The target is the tail completion protein gp17 from Hymenobacter.

Target sequence: MEPGQLIFARLSQAPSVGGLLQHVRDGQPEVKIYPVQAPEETPRPYLVYQLISRVPDGSALCELDDVVRVQVSMFADTYAEICTLANALRRQLHRYETAGAALELANEFDHPKTAGALCFFRSQDYRVELAPD

Starting nanobody, numbered sequentially along the chain: EVQLAESGGGLVEPGGSLRLSCAASGRISSIDSIGWGRQAPGKQRELVATITSDGGIEYVDSVKGRFTISRDNAKNTVYLQMNSLKPEDTAVYYCNAKRIVGGIIARQSWGQGTQVTVSS

Predicted starting complex, target first:
């Protein structure tokens, strides 16, 4: 199971997250949630998700679950939009469980605006425990 | 391709009720979620209710407790029961279907919409 795809499916189908991120690209309506990097000229707000670590437990026991960190980043024109998205993400992902995975918010932080920064940028790190195959 | 046809809109007094219907046709086996959005004049379109293929149901806060989404799989039809309607619910209501492609793209189809007007 790809933990990013699990997060993508959960968020893109939620009205409180996917409903805020509606977009039309090349005549096709889609949701502005992207792996790793958004396409150029994507209007804000949008989300990016990215695997930041996966620690395979290759011990001889073979009984341990993978521990994965996936970062979900929010880009928006206003801080109020960031707060709205961050609350919605937490509601959808924190302590979310499926048969194959369990998610927990592990960290959240604002990125400082640097000179020339055009938007607000916040990240949430989710620890994802995956059931072994 | 999925085609979506809405019906059931109309004029209703505050506190009244309406039931919207959305008939889905075409490649309906590929739908991962179906739901309802709305667009008030001068505002952006927002999703308000969604039902996933595994039966998960979600609403935005502004309609929780007043709106109920349901589906009839035999008729490939999704309903939105709207109770306790308020003037701020006035909008064109659209049926929405999402397909997740390759696990990383959420493609959407929208219907043509049905007008709901809540006024005294």

All structures and binding effects here are computational estimates, which only experiments could confirm.

## I104->L

What happens when the binder's I104, in CDR3, becomes its isomer leucine? Predicted affinity decreases, and the starting design remains the running best. Isoleucine only grazes the target's Q5, F8, I33, P35 and Y49, while the mutant has no reliable pose. Such light contacts do not explain the loss.

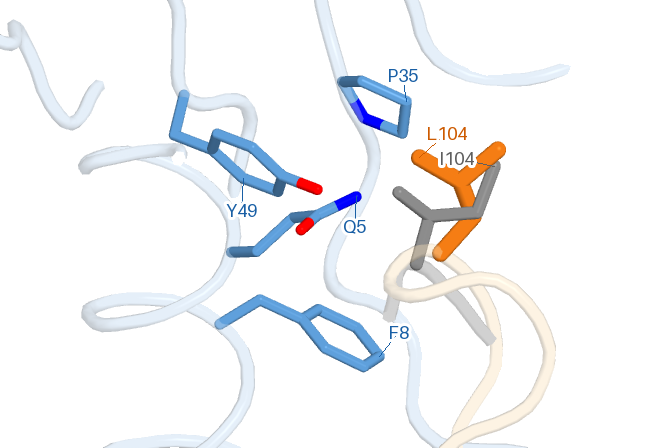
I104->L near target Q5, F8, P35 and Y49, with the old side chain gray, the new one orange and target residues blue. Throughout, dashed lines are the polar contacts of just the one model drawn; the description keeps to bonds found in a majority of the models.

## Q108->I

Can a hydrophobic side chain stand in for the binder's Q108 in CDR3? The mutant ranks worse and cannot be placed with confidence. Glutamine hydrogen-bonds to target Q22 and the E30 backbone, pairs backbone to backbone with P29, and lies against P29, E30 and V31. Isoleucine is shorter and lacks an amide, so it probably fits this partly polar strand surface less well.

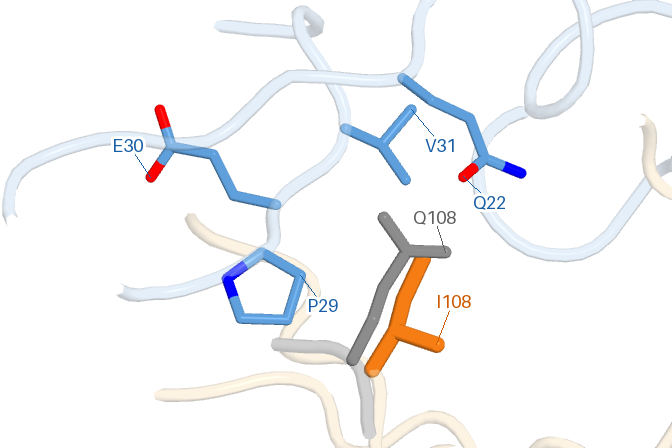
Q108->I beside target Q22, P29, E30 and V31.

## I104->Y

How does an aromatic ring fare at binder position 104? Predicted affinity decreases, so the starting design stays. Tyrosine could in principle build on isoleucine's faint contacts around target F8, P35 and Y49, but no dependable pose emerges to show what it does.

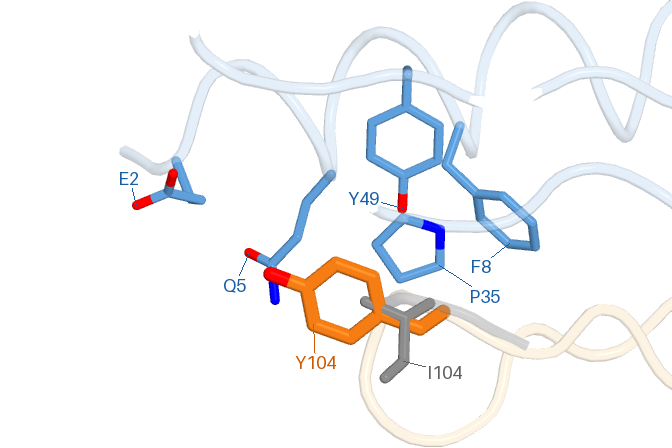
I104->Y near target E2, Q5, F8, P35 and Y49.

## K98->N

What if the binder's K98, in CDR3, becomes short and neutral? The mutant ranks better and is the new running best. Lysine rests on target S12, whereas asparagine only brushes S12 and Q13. Elsewhere, binder T50 gains a hydrogen bond to the target's Q13 backbone, and binder Q108 loses its bond to target Q22. Removing a long, charged side chain may let the nanobody settle against this helix.

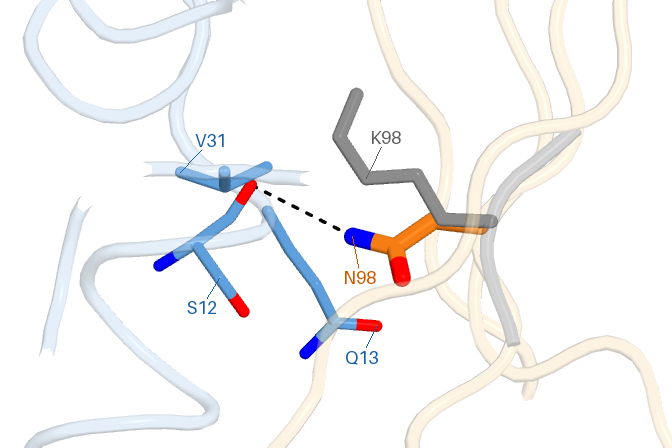
K98->N with target S12, Q13 and V31.

## Q108->I with N98

With N98 in place, what does isoleucine do at binder position 108? Predicted affinity decreases sharply, and the substitution is dropped. Glutamine here pairs with the target's P29 backbone and packs against P29 and V31, while the mutant's placement is uncertain. Since the bond to target Q22 is already gone, glutamine's value probably extends to its shape.

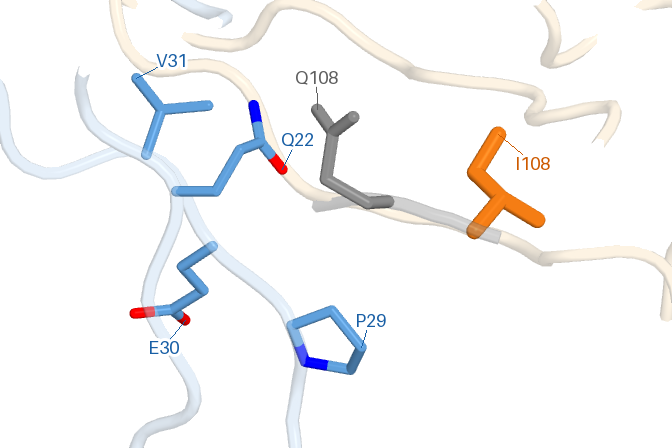
Q108->I overlaid on the earlier design's pose, with target Q22, P29, E30 and V31.

## I104->S

What does a small, polar residue do at binder position 104? Predicted affinity increases, and S104 joins N98 in the running best. Serine sits against target P35 just as isoleucine does, so that contact seems not to need a large hydrophobic group. Binder S33 loses a hydrogen bond to target Q13, and the contacts leave the gain unexplained.

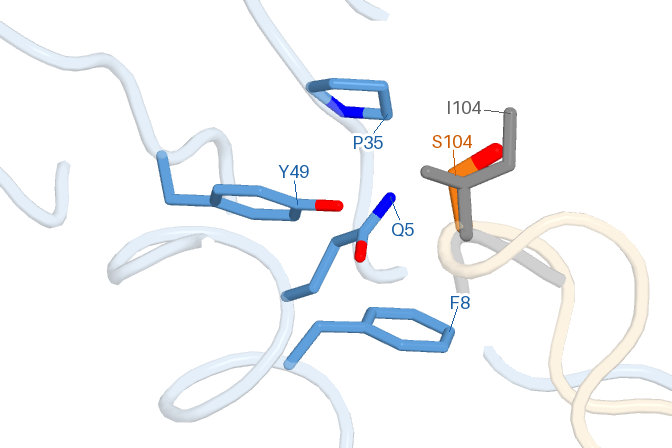
I104->S near target Q5, F8, P35 and Y49.

## I100->F + S104->Y

How do aromatic residues at both of these CDR3 positions fare? The mutant ranks better, and both substitutions are carried forward. At binder position 100, isoleucine covers target F8 and A9, and phenylalanine extends that coverage along the helix to S12 and Q13. Y104, like serine, touches target P35. Binder S33 regains its hydrogen bond to target Q13, and binder R107 now leans on target Q28.

The broader packing of F100 is a plausible cause, but neither substitution is isolated. Tyrosine at 104 ranks worse in the starting design, so it may depend on its surroundings or simply be carried along.

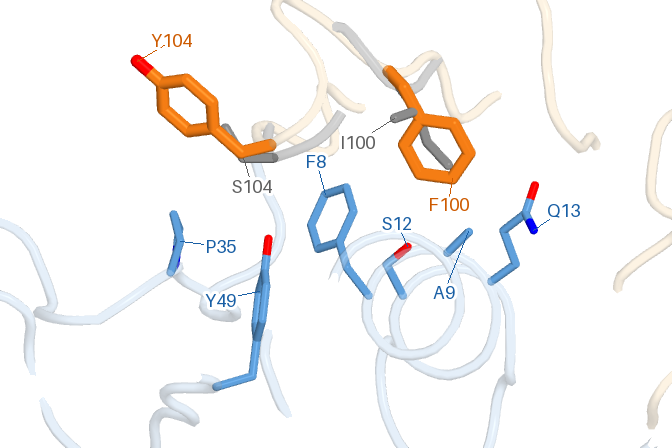
I100->F + S104->Y with target F8, A9, S12, Q13, P35 and Y49.

## E58->D

What follows from shortening the binder's E58, in CDR2, while keeping its charge? Predicted affinity increases, making this mutant the running best. Glutamate forms a salt bridge with target R10, whereas aspartate hydrogen-bonds to target Q92, and both pack against P15. The shorter acid may fit more comfortably beside the proline, and the salt bridge appears dispensable.

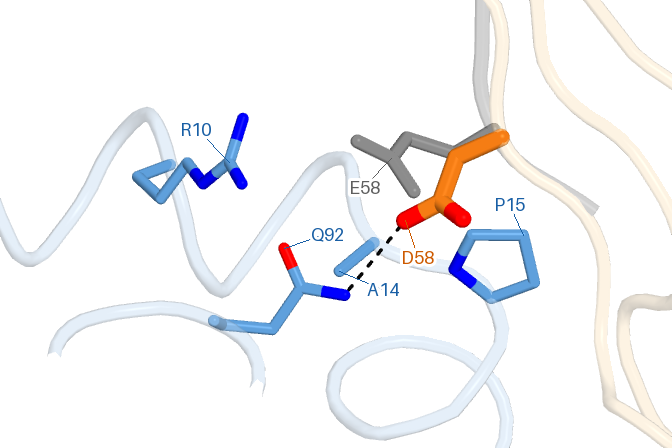
E58->D among target R10, A14, P15 and Q92.

## F100->S

Can serine take the place of the binder's F100? The mutant ranks far worse and yields no trustworthy pose, so F100 stays. The ring lies across target F8, A9, S12 and Q13. Serine is presumably too small and polar to cover that stretch of helix.

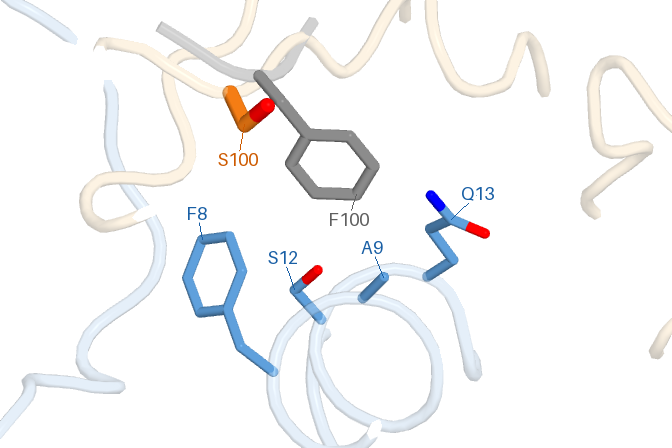
F100->S with target F8, A9, S12 and Q13.

## Q108->I with D58, F100 and Y104

Does the remodelled binder respond differently to isoleucine at 108? Predicted affinity again decreases steeply, leaving the running best unchanged. Glutamine now packs against target Q22, P29, E30 and V31 and keeps its backbone bond to P29. The mutant has no convincing pose, perhaps because a side chain branched close to the backbone cannot span the same surface.

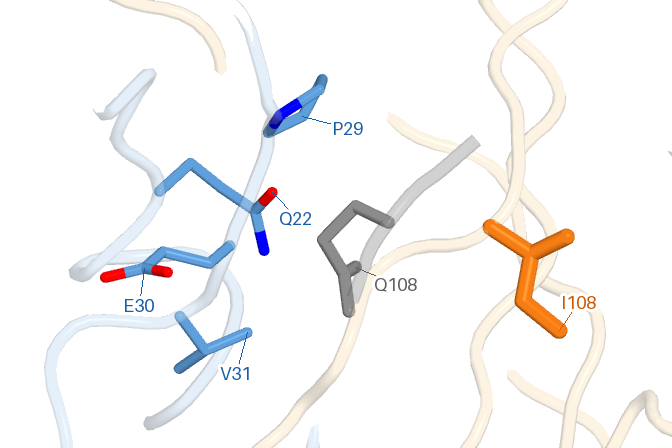
Q108->I overlaid on the earlier design's pose, beside target Q22, P29, E30 and V31.

## D32->N + Q108->I

What if that substitution comes with a neutral residue at binder position 32, in CDR1? The pair ranks far worse and is not kept. N32, like aspartate, only skims target Q13. I108 retains the backbone bond to target P29 but packs only against V31, giving up Q22, P29 and E30.

Binder T50 gains packing on target Q13, and binder N98 gains a hydrogen bond to the target's S12 backbone. Binder F100 and W110 lose contact with target S12 and Q22, respectively. Because Q108->I alone also ranks far worse, it is the likely cause.

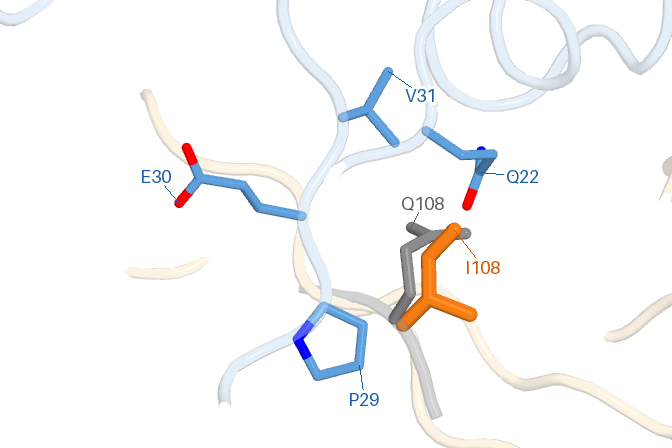
Q108->I in the double mutant, with target Q22, P29, E30 and V31.

## Q108->E

What about glutamate, which keeps the shape of the binder's Q108 but adds a charge? Predicted affinity decreases greatly, with no reliable pose, and Q108 stays. Glutamine lies against target Q22, P29, E30 and V31. An acid there could be repelled by E30, and it lacks the amide's hydrogen-bond donor, so shape alone seems insufficient.

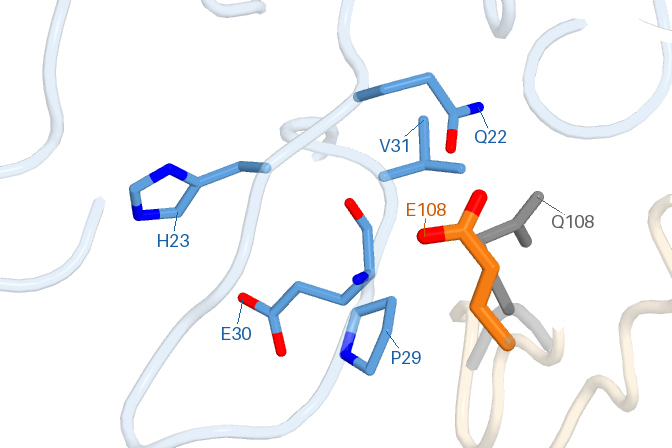
Q108->E overlaid on the earlier design's pose, with target Q22, H23, P29, E30 and V31.

## D32->N + N98->I

How does the binder respond to a neutral residue at 32 and a hydrophobic one at 98? The mutant ranks about the same, and the running best stands. Old and new residues at both positions barely reach target Q13, and I98 also grazes S12. Binder Q108 gains a hydrogen bond to the target's E30 backbone, while binder Q108 and W110 lose packing on target Q22 and binder F100 loses target S12. Both positions look tolerant, although opposing effects could be cancelling.

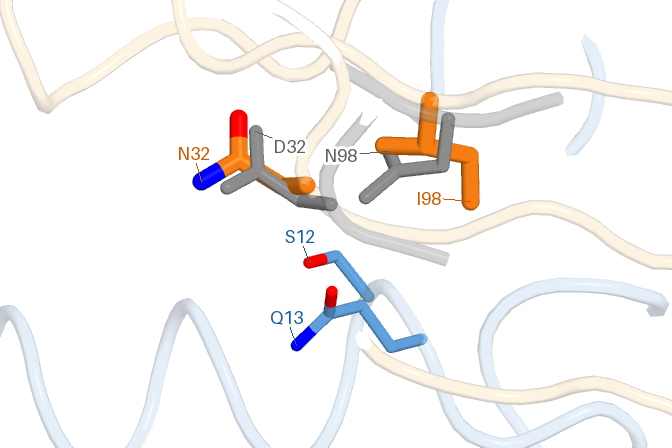
D32->N + N98->I near target S12 and Q13.

## T50->Y

What does tyrosine do in place of the binder's T50, in CDR2? The mutant ranks far worse and is set aside. Threonine hydrogen-bonds to the target's Q13 backbone and nestles against P15. No confident placement is found for the mutant, but a bulky ring would probably crowd this spot and break that bond.

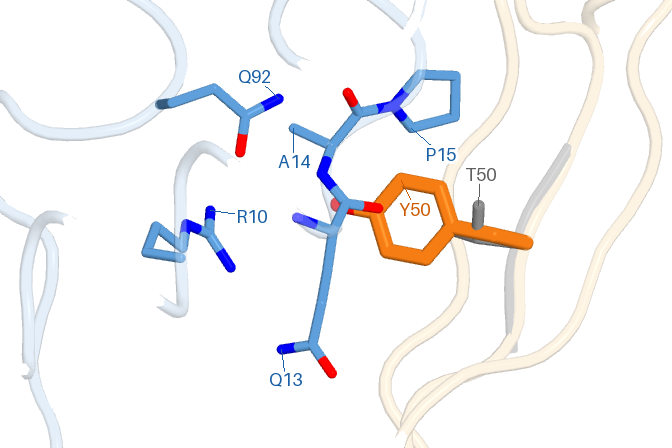
T50->Y overlaid on the earlier design's pose, with target R10, Q13, A14, P15 and Q92.

## F100->W

What happens with a larger ring in place of the binder's F100? Predicted affinity decreases markedly, and phenylalanine is retained. It fits along target F8, A9, S12 and Q13, whereas the tryptophan mutant has no dependable pose. Taken with the serine result, this suggests a site that needs hydrophobic bulk but has limited room.

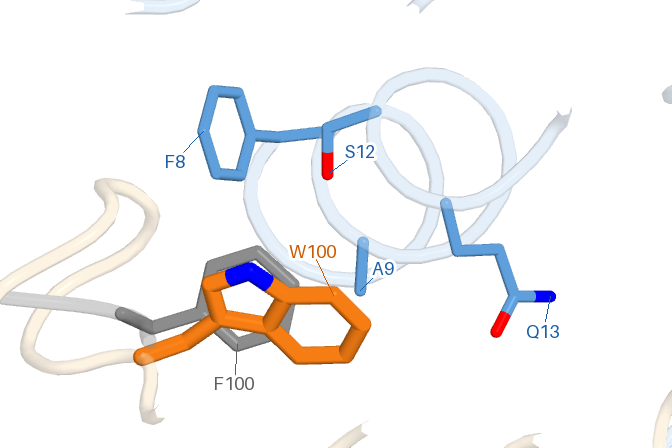
F100->W with target F8, A9, S12 and Q13.

## What gp17 wants from a binder

The best design overall carries E58->D + K98->N + I100->F + I104->Y. It ranks far better than the start, and its predicted interface is confident.

Final sequence: EVQLAESGGGLVEPGGSLRLSCAASGRISSIDSIGWGRQAPGKQRELVATITSDGGIDYVDSVKGRFTISRDNAKNTVYLQMNSLKPEDTAVYYCNANRFVGGYIARQSWGQGTQVTVSS

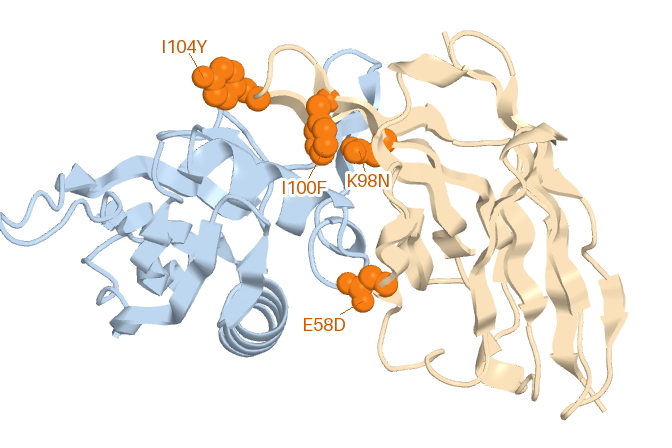
The final complex, with the target pale blue, the binder pale orange and side chains that differ from the start as orange spheres.

On the target helix from F8 to Q13, the predictions favor a mid-sized hydrophobic side chain at binder position 100, with phenylalanine in the best design. Around target Q13 and P15, they favor a small hydrogen-bonding residue at binder position 50 and a short acid at 58 that reaches target Q92. Along target P29 to V31, they favor a long, neutral amide at binder position 108.

Untested binder positions also carry the modelled interface. A106 pairs with the target's V31 backbone, R107 and D61 form salt bridges with target E30 and R91, S33 and T52 meet target Q13, L47 and V60 flank target P15, and W110 covers target Q22 and P29.

Binder position 98 does better with asparagine than lysine, while 104 follows no simple rule and is best judged in context. The predictions argue against serine or tryptophan at 100, tyrosine at 50, and isoleucine or glutamate at 108.